Interviewer: The target is a DUF1257 domain-containing protein from Cyanophyceae.

Target sequence: MSHFNTFRSKLTDIAILQDSLRQLGFVVQTDAMVRGSNCQHVRADIVAVLEGGYDMGWSQNEDGSLDLITDLWGMARKHDMSQLLNAINQKYAVYQTLAAVQRPGLQNATVKLVTQS

Starting nanobody, numbered sequentially like the target: QVQLVESGGGSVQPGESLRLSCQASGRISDLVAVAWYRQAPGKQRELVARITAENLKFYGDSAWGRFTISRDNTRNTVYLQMTSLNVEDTAVYYCNGRLLPPRPYDPYIHYWGRGTQVTVSS

The two are predicted to dock like this:
Amino acid sequence: MSHFNTFRSKLTDIAILQDSLRQLGFVVQTDAMVRGSNCQHVRADIVAVLEGGYDMGWSQNEDGSLDLITDLWGMARKHDMSQLLNAINQKYAVYQTLAAVQRPGLQNATVKLVTQS
Amino acid sequence: QVQLVESGGGSVQPGESLRLSCQASGRISDLVAVAWYRQAPGKQRELVARITAENLKFYGDSAWGRFTISRDNTRNTVYLQMTSLNVEDTAVYYCNGRLLPPRPYDPYIHYWGRGTQVTVSS
Repeated sequence: MSHFNTFRSKLTDIAILQDSLRQLGFVVQTDAMVRGSNCQHVRADIVAVLEGGYDMGWSQNEDGSLDLITDLWGMARKHDMSQLLNAINQKYAVYQTLAAVQRPGLQNATVKLVTQS
Repeated sequence: QVQLVESGGGSVQPGESLRLSCQASGRISDLVAVAWYRQAPGKQRELVARITAENLKFYGDSAWGRFTISRDNTRNTVYLQMTSLNVEDTAVYYCNGRLLPPRPYDPYIHYWGRGTQVTVSS
């Protein structure tokens, strides 16, 4: 049995997620396999390919939300999951805010970005 | 176009340390990631370490716990600090830079250095 887990995320926009992952320097694949323990894998809509034989994937639900799919046990041995997820969520939030400013009716909005150093 | 030049290779004894440098001709912060790869004779090239522009760090299995990657944007350089070296670390070490292509979702543009030799022998 693999150690794949599925986590509901607050992310909803696949294009923003893909842009965020690429800006962070991940190799991004679409409709691809997420690698896990013992050469097991599952399909996801978007995959961030990582070193060490484990990946992160996201699949969009019917309600538009994105579920994170990963072998948490294998990932924790190779990566700092909190650091990775924080970086992804922070970049996503930045791009989501920038996209909202560019929509009609929001062009005069002030974008304020808060980052921790 | 970016050129990457590796330095710091050499011959050391097992247990010793060595620091490799990769200097870029353009701004190194324009690369979304810089990585060190190595290739020993008769083996496939393998990732040693990678650092992103956002300072996320990744290590290959062979480097875990012994090597540290870092970046100095003012010197336009990425470093690989190698400690506790052993004979299996003998290889040519290559610097690789990854740049976002101008068209969205195209494959990354890769730049490779010419490599620097590291030899660990008693």

All structures and binding effects here are predicted by models, not measured in experiments.

What does Val32Glu do in the nanobody's CDR1?

Designer: It is predicted to destabilize the complex, so the starting design remains the parent. Val32 rests against the target's Gly25, while the mutant has no reliable placement. A charged group probably suits that close backbone approach poorly.

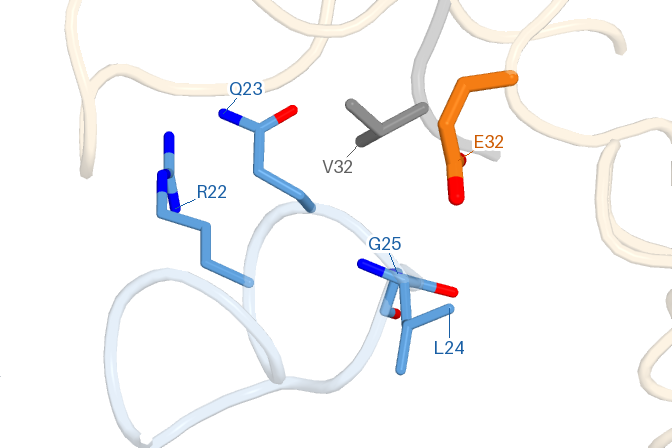
Val32Glu near target Arg22, Gln23, Leu24 and Gly25, with the old side chain gray, the new one orange and the target's residues blue. Throughout, dashed lines are the polar contacts of just the one model drawn; the text goes by what most predictions agree on, which may be fewer bonds.

Interviewer: And Tyr59Leu/Leu100Ile?

Designer: Predicted affinity holds steady, and the parent stays. In CDR2, Tyr59 only grazes the target's Glu51, and leucine makes no lasting contact. In CDR3, Leu100 lies against target Arg22 and Gln23, while isoleucine keeps only Gln23. The lost contacts seem dispensable.

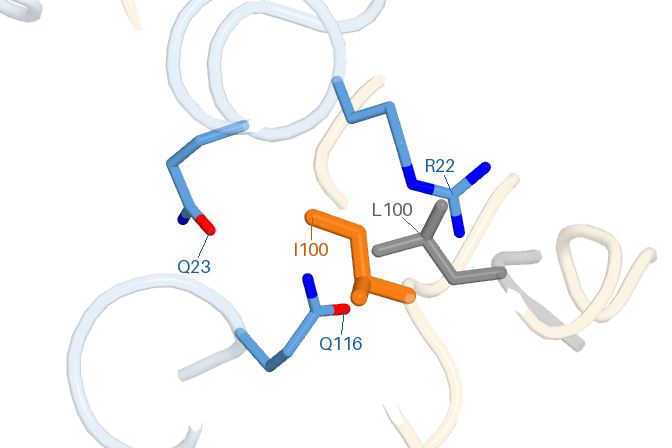
Leu100Ile beside target Arg22 and Gln23.

Interviewer: What about Thr52Asp/Glu54His, both in CDR2?

Designer: The predicted effect is negative. Both original residues touch the target's Leu24, and Glu54 forms a salt bridge with target Lys91. The mutant's binding position is uncertain. Placing a charge beside leucine or giving up the salt bridge could each be responsible.

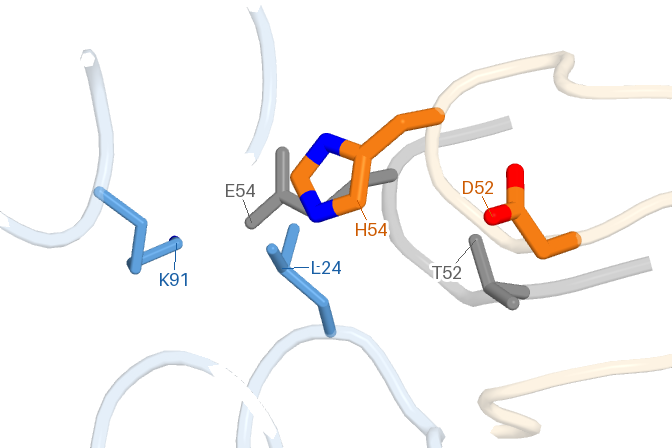
Thr52Asp/Glu54His with target Leu24 and Lys91.

Interviewer: How does Tyr108His fare in CDR3?

Designer: Predicted affinity falls. Tyr108 hydrogen-bonds to the backbone of target Arg22 and Phe26 and leans on Phe26. With histidine, no convincing arrangement emerges, perhaps because the smaller, polar ring fits this surface poorly.

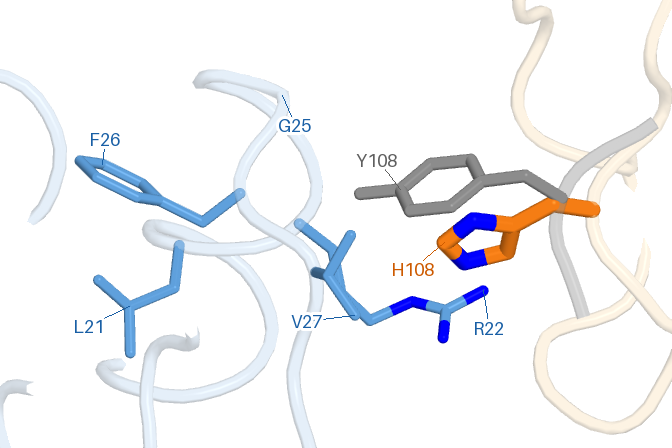
Tyr108His near target Arg22, Gly25, Phe26 and Val27.

Interviewer: And Leu100Pro?

Designer: This is predicted to destabilize the complex. Leucine's contacts with target Arg22 and Gln23 give way to an uncertain placement. Proline restricts the backbone and may distort CDR3.

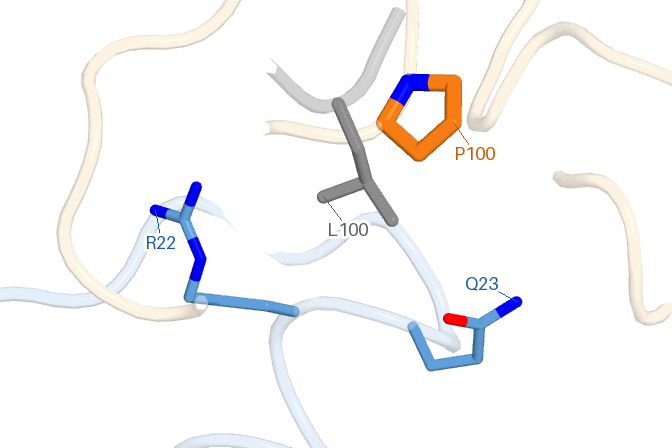
Leu100Pro, laid onto the parent's pose, beside target Arg22 and Gln23.

Interviewer: What happens with Leu31Phe/Tyr108Ala?

Designer: The predicted effect is neutral, so the starting design is still the parent. Position 31, in CDR1, has no stable target contact either way. Alanine gives up the tyrosine's interactions, and the nanobody's Asp106 loses its backbone hydrogen bond to target Arg22. The contacts don't explain why this is tolerated.

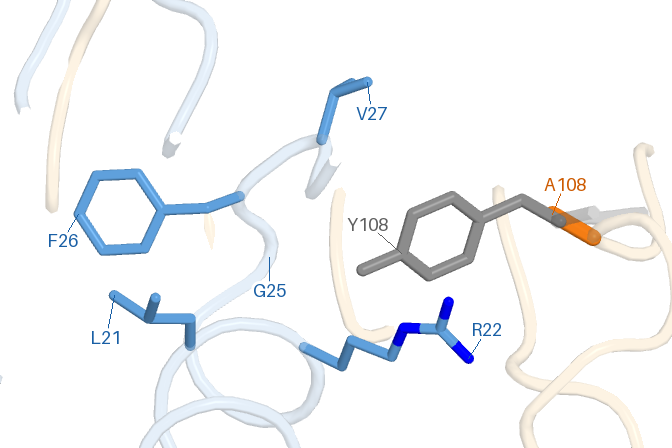
Tyr108Ala near target Arg22, Gly25, Phe26 and Val27.

Interviewer: What about Thr52Trp/Tyr108Phe?

Designer: Predicted affinity rises sharply, and this mutant becomes the parent. The nanobody shifts on the target. Where Thr52 touched Leu24, tryptophan covers Gly25, Phe26 and Glu51. Phe108 lacks tyrosine's hydrogen bonds but lies across Arg22, Gly25, Phe26 and Val27.

Elsewhere, the nanobody's Phe58 trades target Phe26 and Leu84 for Gly52, and its Trp64 leaves target Lys78. Broader aromatic packing on the target loop plausibly outweighs the losses, though this mutant alone can't divide the credit.

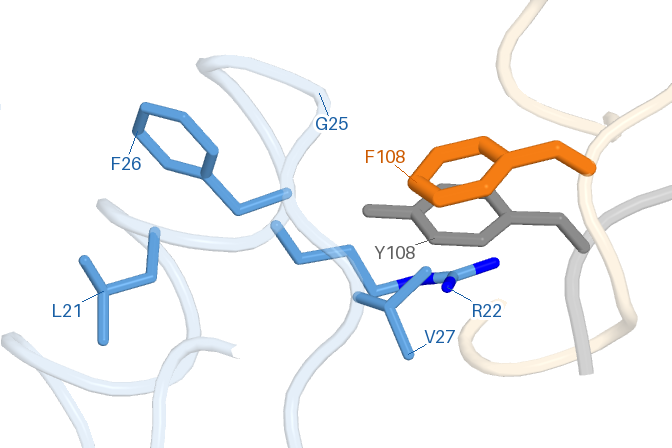
Tyr108Phe with target Arg22, Gly25, Phe26 and Val27.

Interviewer: And Leu56Gln/Phe108Val on that parent?

Designer: The predicted effect is strongly negative, with no dependable binding position. Leu56, in CDR2, nestles among target Phe26, Gln83, Leu84 and Ala87. Glutamine brings polarity to that largely hydrophobic patch, while valine removes the ring at 108. Either could be costly.

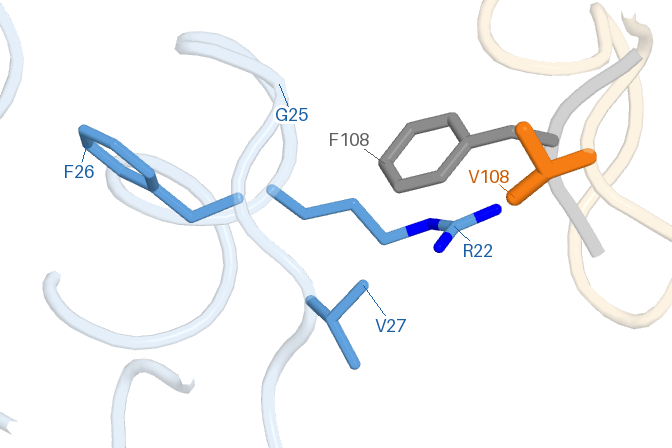
Phe108Val, laid onto the parent's pose, near target Arg22, Gly25, Phe26 and Val27.

Interviewer: What does the reversal Trp52Thr do?

Designer: Predicted affinity falls, so tryptophan stays. Threonine merely brushes target Leu24 instead of covering Gly25, Phe26 and Glu51, although the nanobody's Phe58 regains target Phe26 and Leu84. This isolates a contribution from Trp52, probably through its reach to the loop.

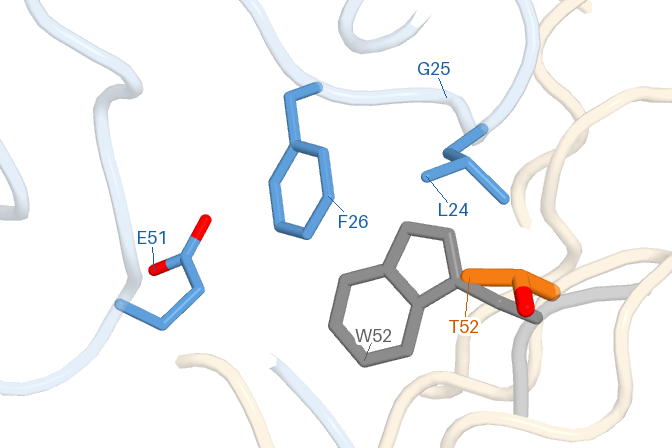
Trp52Thr near target Leu24, Gly25, Phe26 and Glu51.

Interviewer: And Phe108Asn?

Designer: It is predicted to destabilize the complex severely. The ring's packing against target Arg22 and Gly25 through Val27 gives way to an unresolved placement. As with histidine, a polar substitute seems unwelcome, although alanine was tolerated in an earlier double mutant.

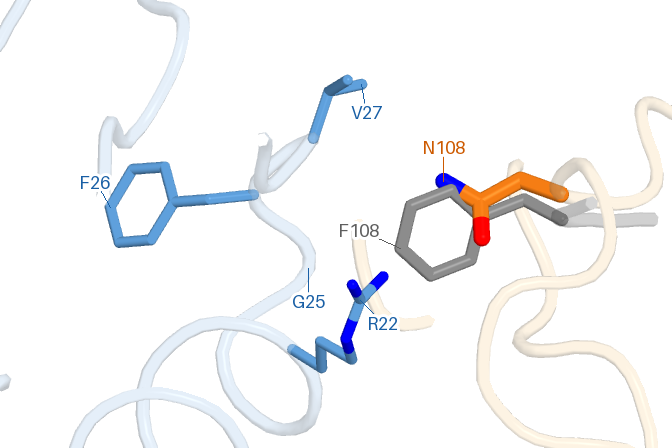
Phe108Asn near target Arg22, Gly25, Phe26 and Val27.

Interviewer: How about Leu100Val?

Designer: The predicted effect is positive, making this the new parent. Valine touches target Arg22 and Gln23 just as leucine did. The nanobody's Arg103 gains a backbone hydrogen bond to Arg22, while its Trp52 loses target Gly25. The shorter side chain may let CDR3 settle differently.

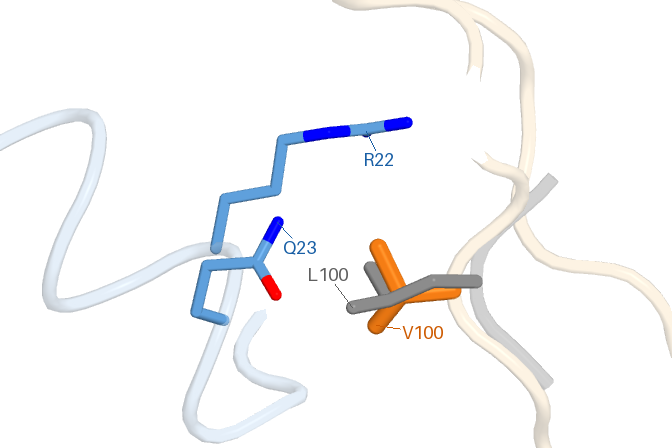
Leu100Val beside target Arg22 and Gln23.

Interviewer: And Trp52His?

Designer: This is predicted to stabilize the complex and is carried forward. Tryptophan was touching target Phe26 and Glu51. Histidine lies against Gly25 and Phe26 and hydrogen-bonds to the backbone of Leu24. The nanobody's Val32, Ala53 and Phe58 gain target Gln23, Leu24 and Phe26, respectively, while Val100 loses its contacts and Phe58 leaves target Gly52. A compact ring that also bonds to backbone may allow a closer fit.

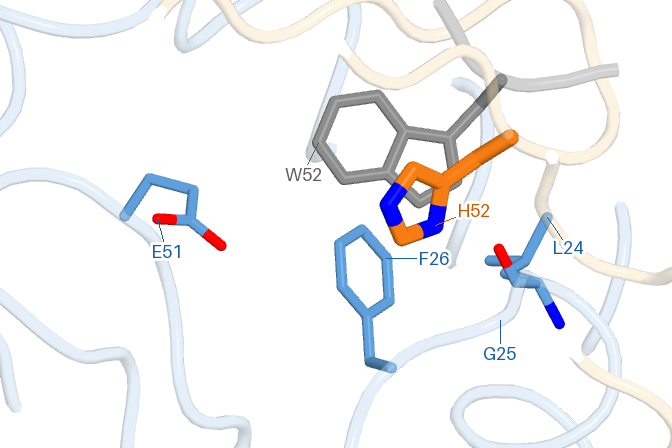
Trp52His with target Leu24, Gly25, Phe26 and Glu51.

Interviewer: What comes of Phe58Ile/Phe108Asp?

Designer: Predicted affinity falls steeply, and no trustworthy arrangement appears. Phe58, in CDR2, sits among target Phe26, Glu51, His79 and Leu84, while Phe108 covers Gly25 through Val27. Both rings disappear and a charge arrives, so neither change can be singled out.

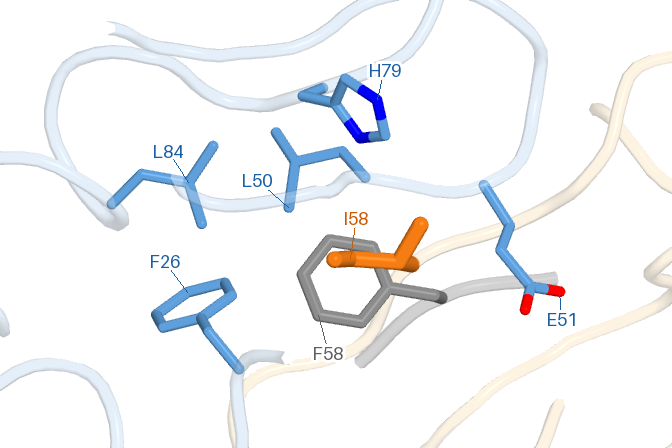
Phe58Ile near target Phe26, Glu51, His79 and Leu84.

Interviewer: And Val32Tyr/Pro101Phe?

Designer: The pair is predicted to destabilize the complex greatly. Val32 touched target Gln23 and Gly25; tyrosine keeps Gln23 and hydrogen-bonds to it. In CDR3, Pro101 skimmed target Arg22, whereas phenylalanine finds no steady partner.

The nanobody's His52 gains a hydrogen bond to the target's Gly25 backbone, and Val100 regains Arg22. However, Tyr105 leaves target Gln18, and Asp106 loses its bond to Arg22. Extra bulk or the missing proline may disturb CDR3.

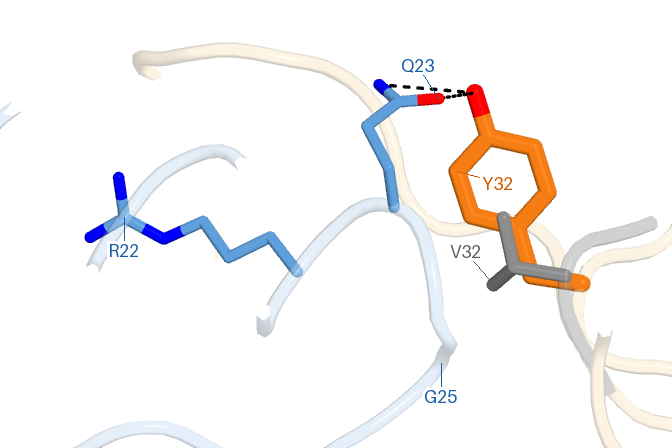
Val32Tyr near target Arg22, Gln23 and Gly25.

Interviewer: What about Arg103Leu in CDR3?

Designer: Predicted affinity is essentially unchanged, so the parent stays. Arg103 has no persistent target contact in this parent. Leucine just grazes target Arg22, which Val100 also touches again. This side chain appears peripheral.

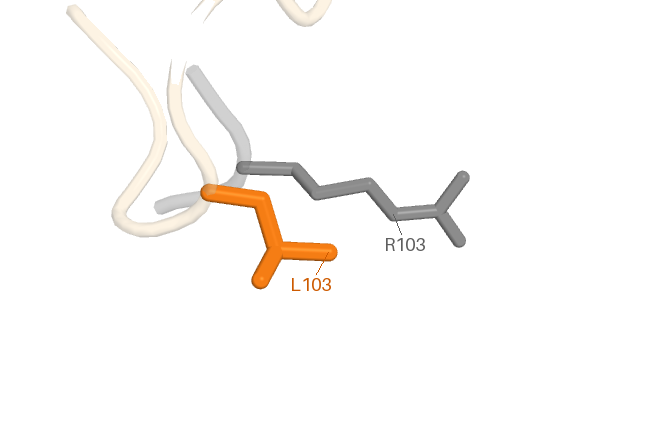
Arg103Leu, with no target residue close enough to be drawn.

Interviewer: And Phe58Val?

Designer: The predicted effect is strongly negative. Valine retains target Glu51 but loses Phe26, His79 and Leu84. This single change suggests that being hydrophobic isn't enough here, and that the site needs the ring's reach.

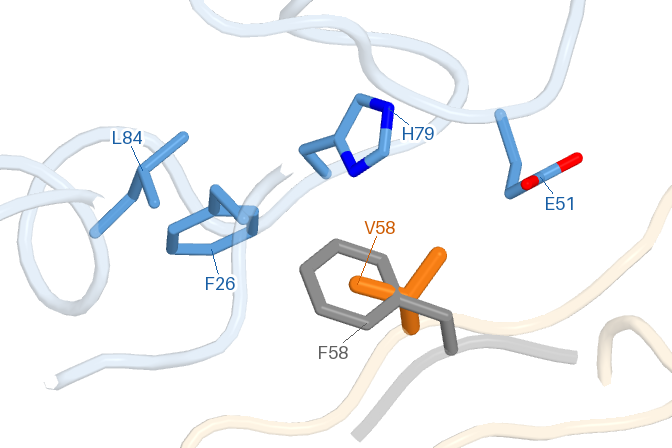
Phe58Val near target Phe26, Glu51, His79 and Leu84.

Interviewer: What does Asp106Thr do in CDR3?

Designer: The predicted effect is negligible, and it isn't kept. Both residues hydrogen-bond to target Arg22 through their own backbone, which probably explains why the side chain can vary.

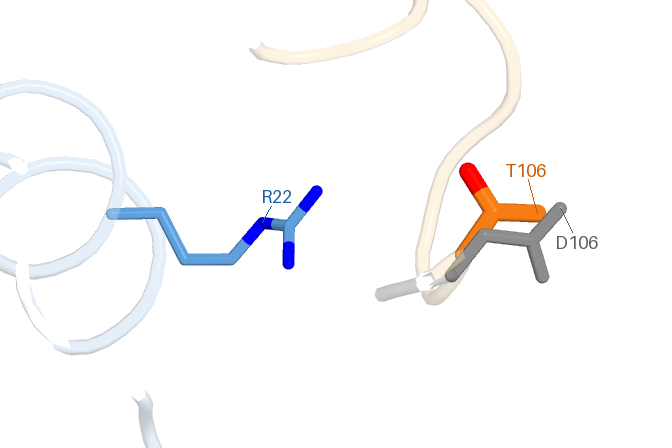
Asp106Thr beside target Arg22.

Interviewer: And Tyr105Trp, next door?

Designer: Predicted affinity stays level, so the parent is retained. Tyrosine rests on the target's helix at Gln18 and hydrogen-bonds to Asp19. Tryptophan keeps only the packing, suggesting that the bond is not essential.

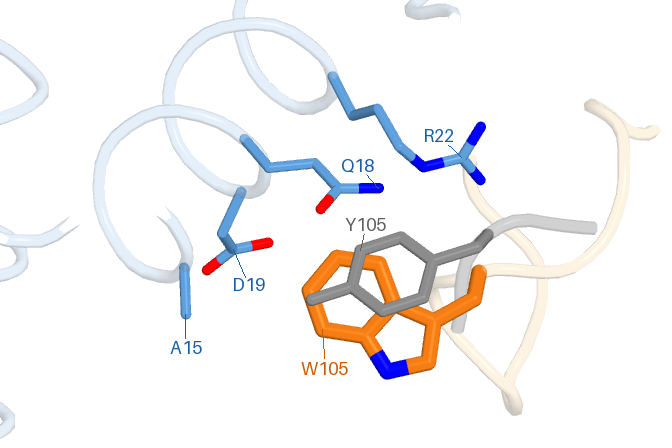
Tyr105Trp near target Ala15, Gln18, Asp19 and Arg22.

Interviewer: Which design comes out best overall?

Designer: The one carrying Thr52His/Leu100Val/Tyr108Phe. Its predicted affinity is far above that of the start, and its interface is modelled with confidence.

Final sequence: QVQLVESGGGSVQPGESLRLSCQASGRISDLVAVAWYRQAPGKQRELVARIHAENLKFYGDSAWGRFTISRDNTRNTVYLQMTSLNVEDTAVYYCNGRLVPPRPYDPFIHYWGRGTQVTVSS

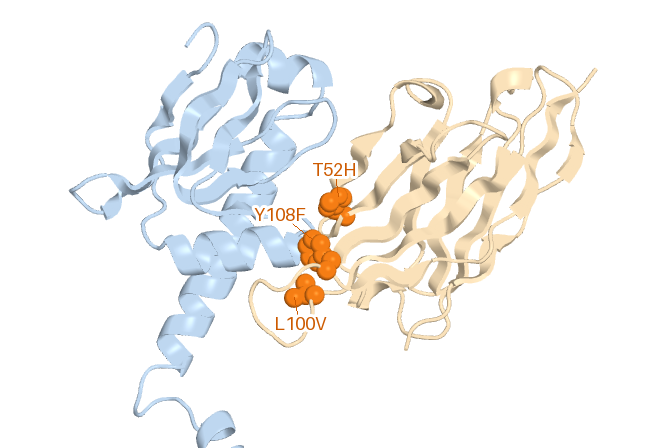
The whole final complex, with the target pale blue, the nanobody pale orange and the side chains that differ from the start as orange spheres.

Interviewer: What does this target want from a binder?

Designer: The predictions favor surrounding the target's Leu24 to Val27 stretch with rings. On the nanobody, that means histidine at 52 to pack and bond to backbone, phenylalanine at 58 to span target Phe26, His79 and Leu84, and phenylalanine at 108 over the loop. Valine suits positions 32 and 100.

Leu56 on the hydrophobic patch and Glu54 opposite target Lys91 look worth keeping, though each was changed only in a double mutant. The nanobody's Arg50 salt bridge to target Glu51 and Arg98 hydrogen bond to target Gly25 are present at start and finish but untested. Positions 103, 105 and 106 each tolerate the substitute tried.

The predictions argue against a negative charge at 32, a small side chain at 58, proline at 100 and polar replacements for the phenylalanine at 108.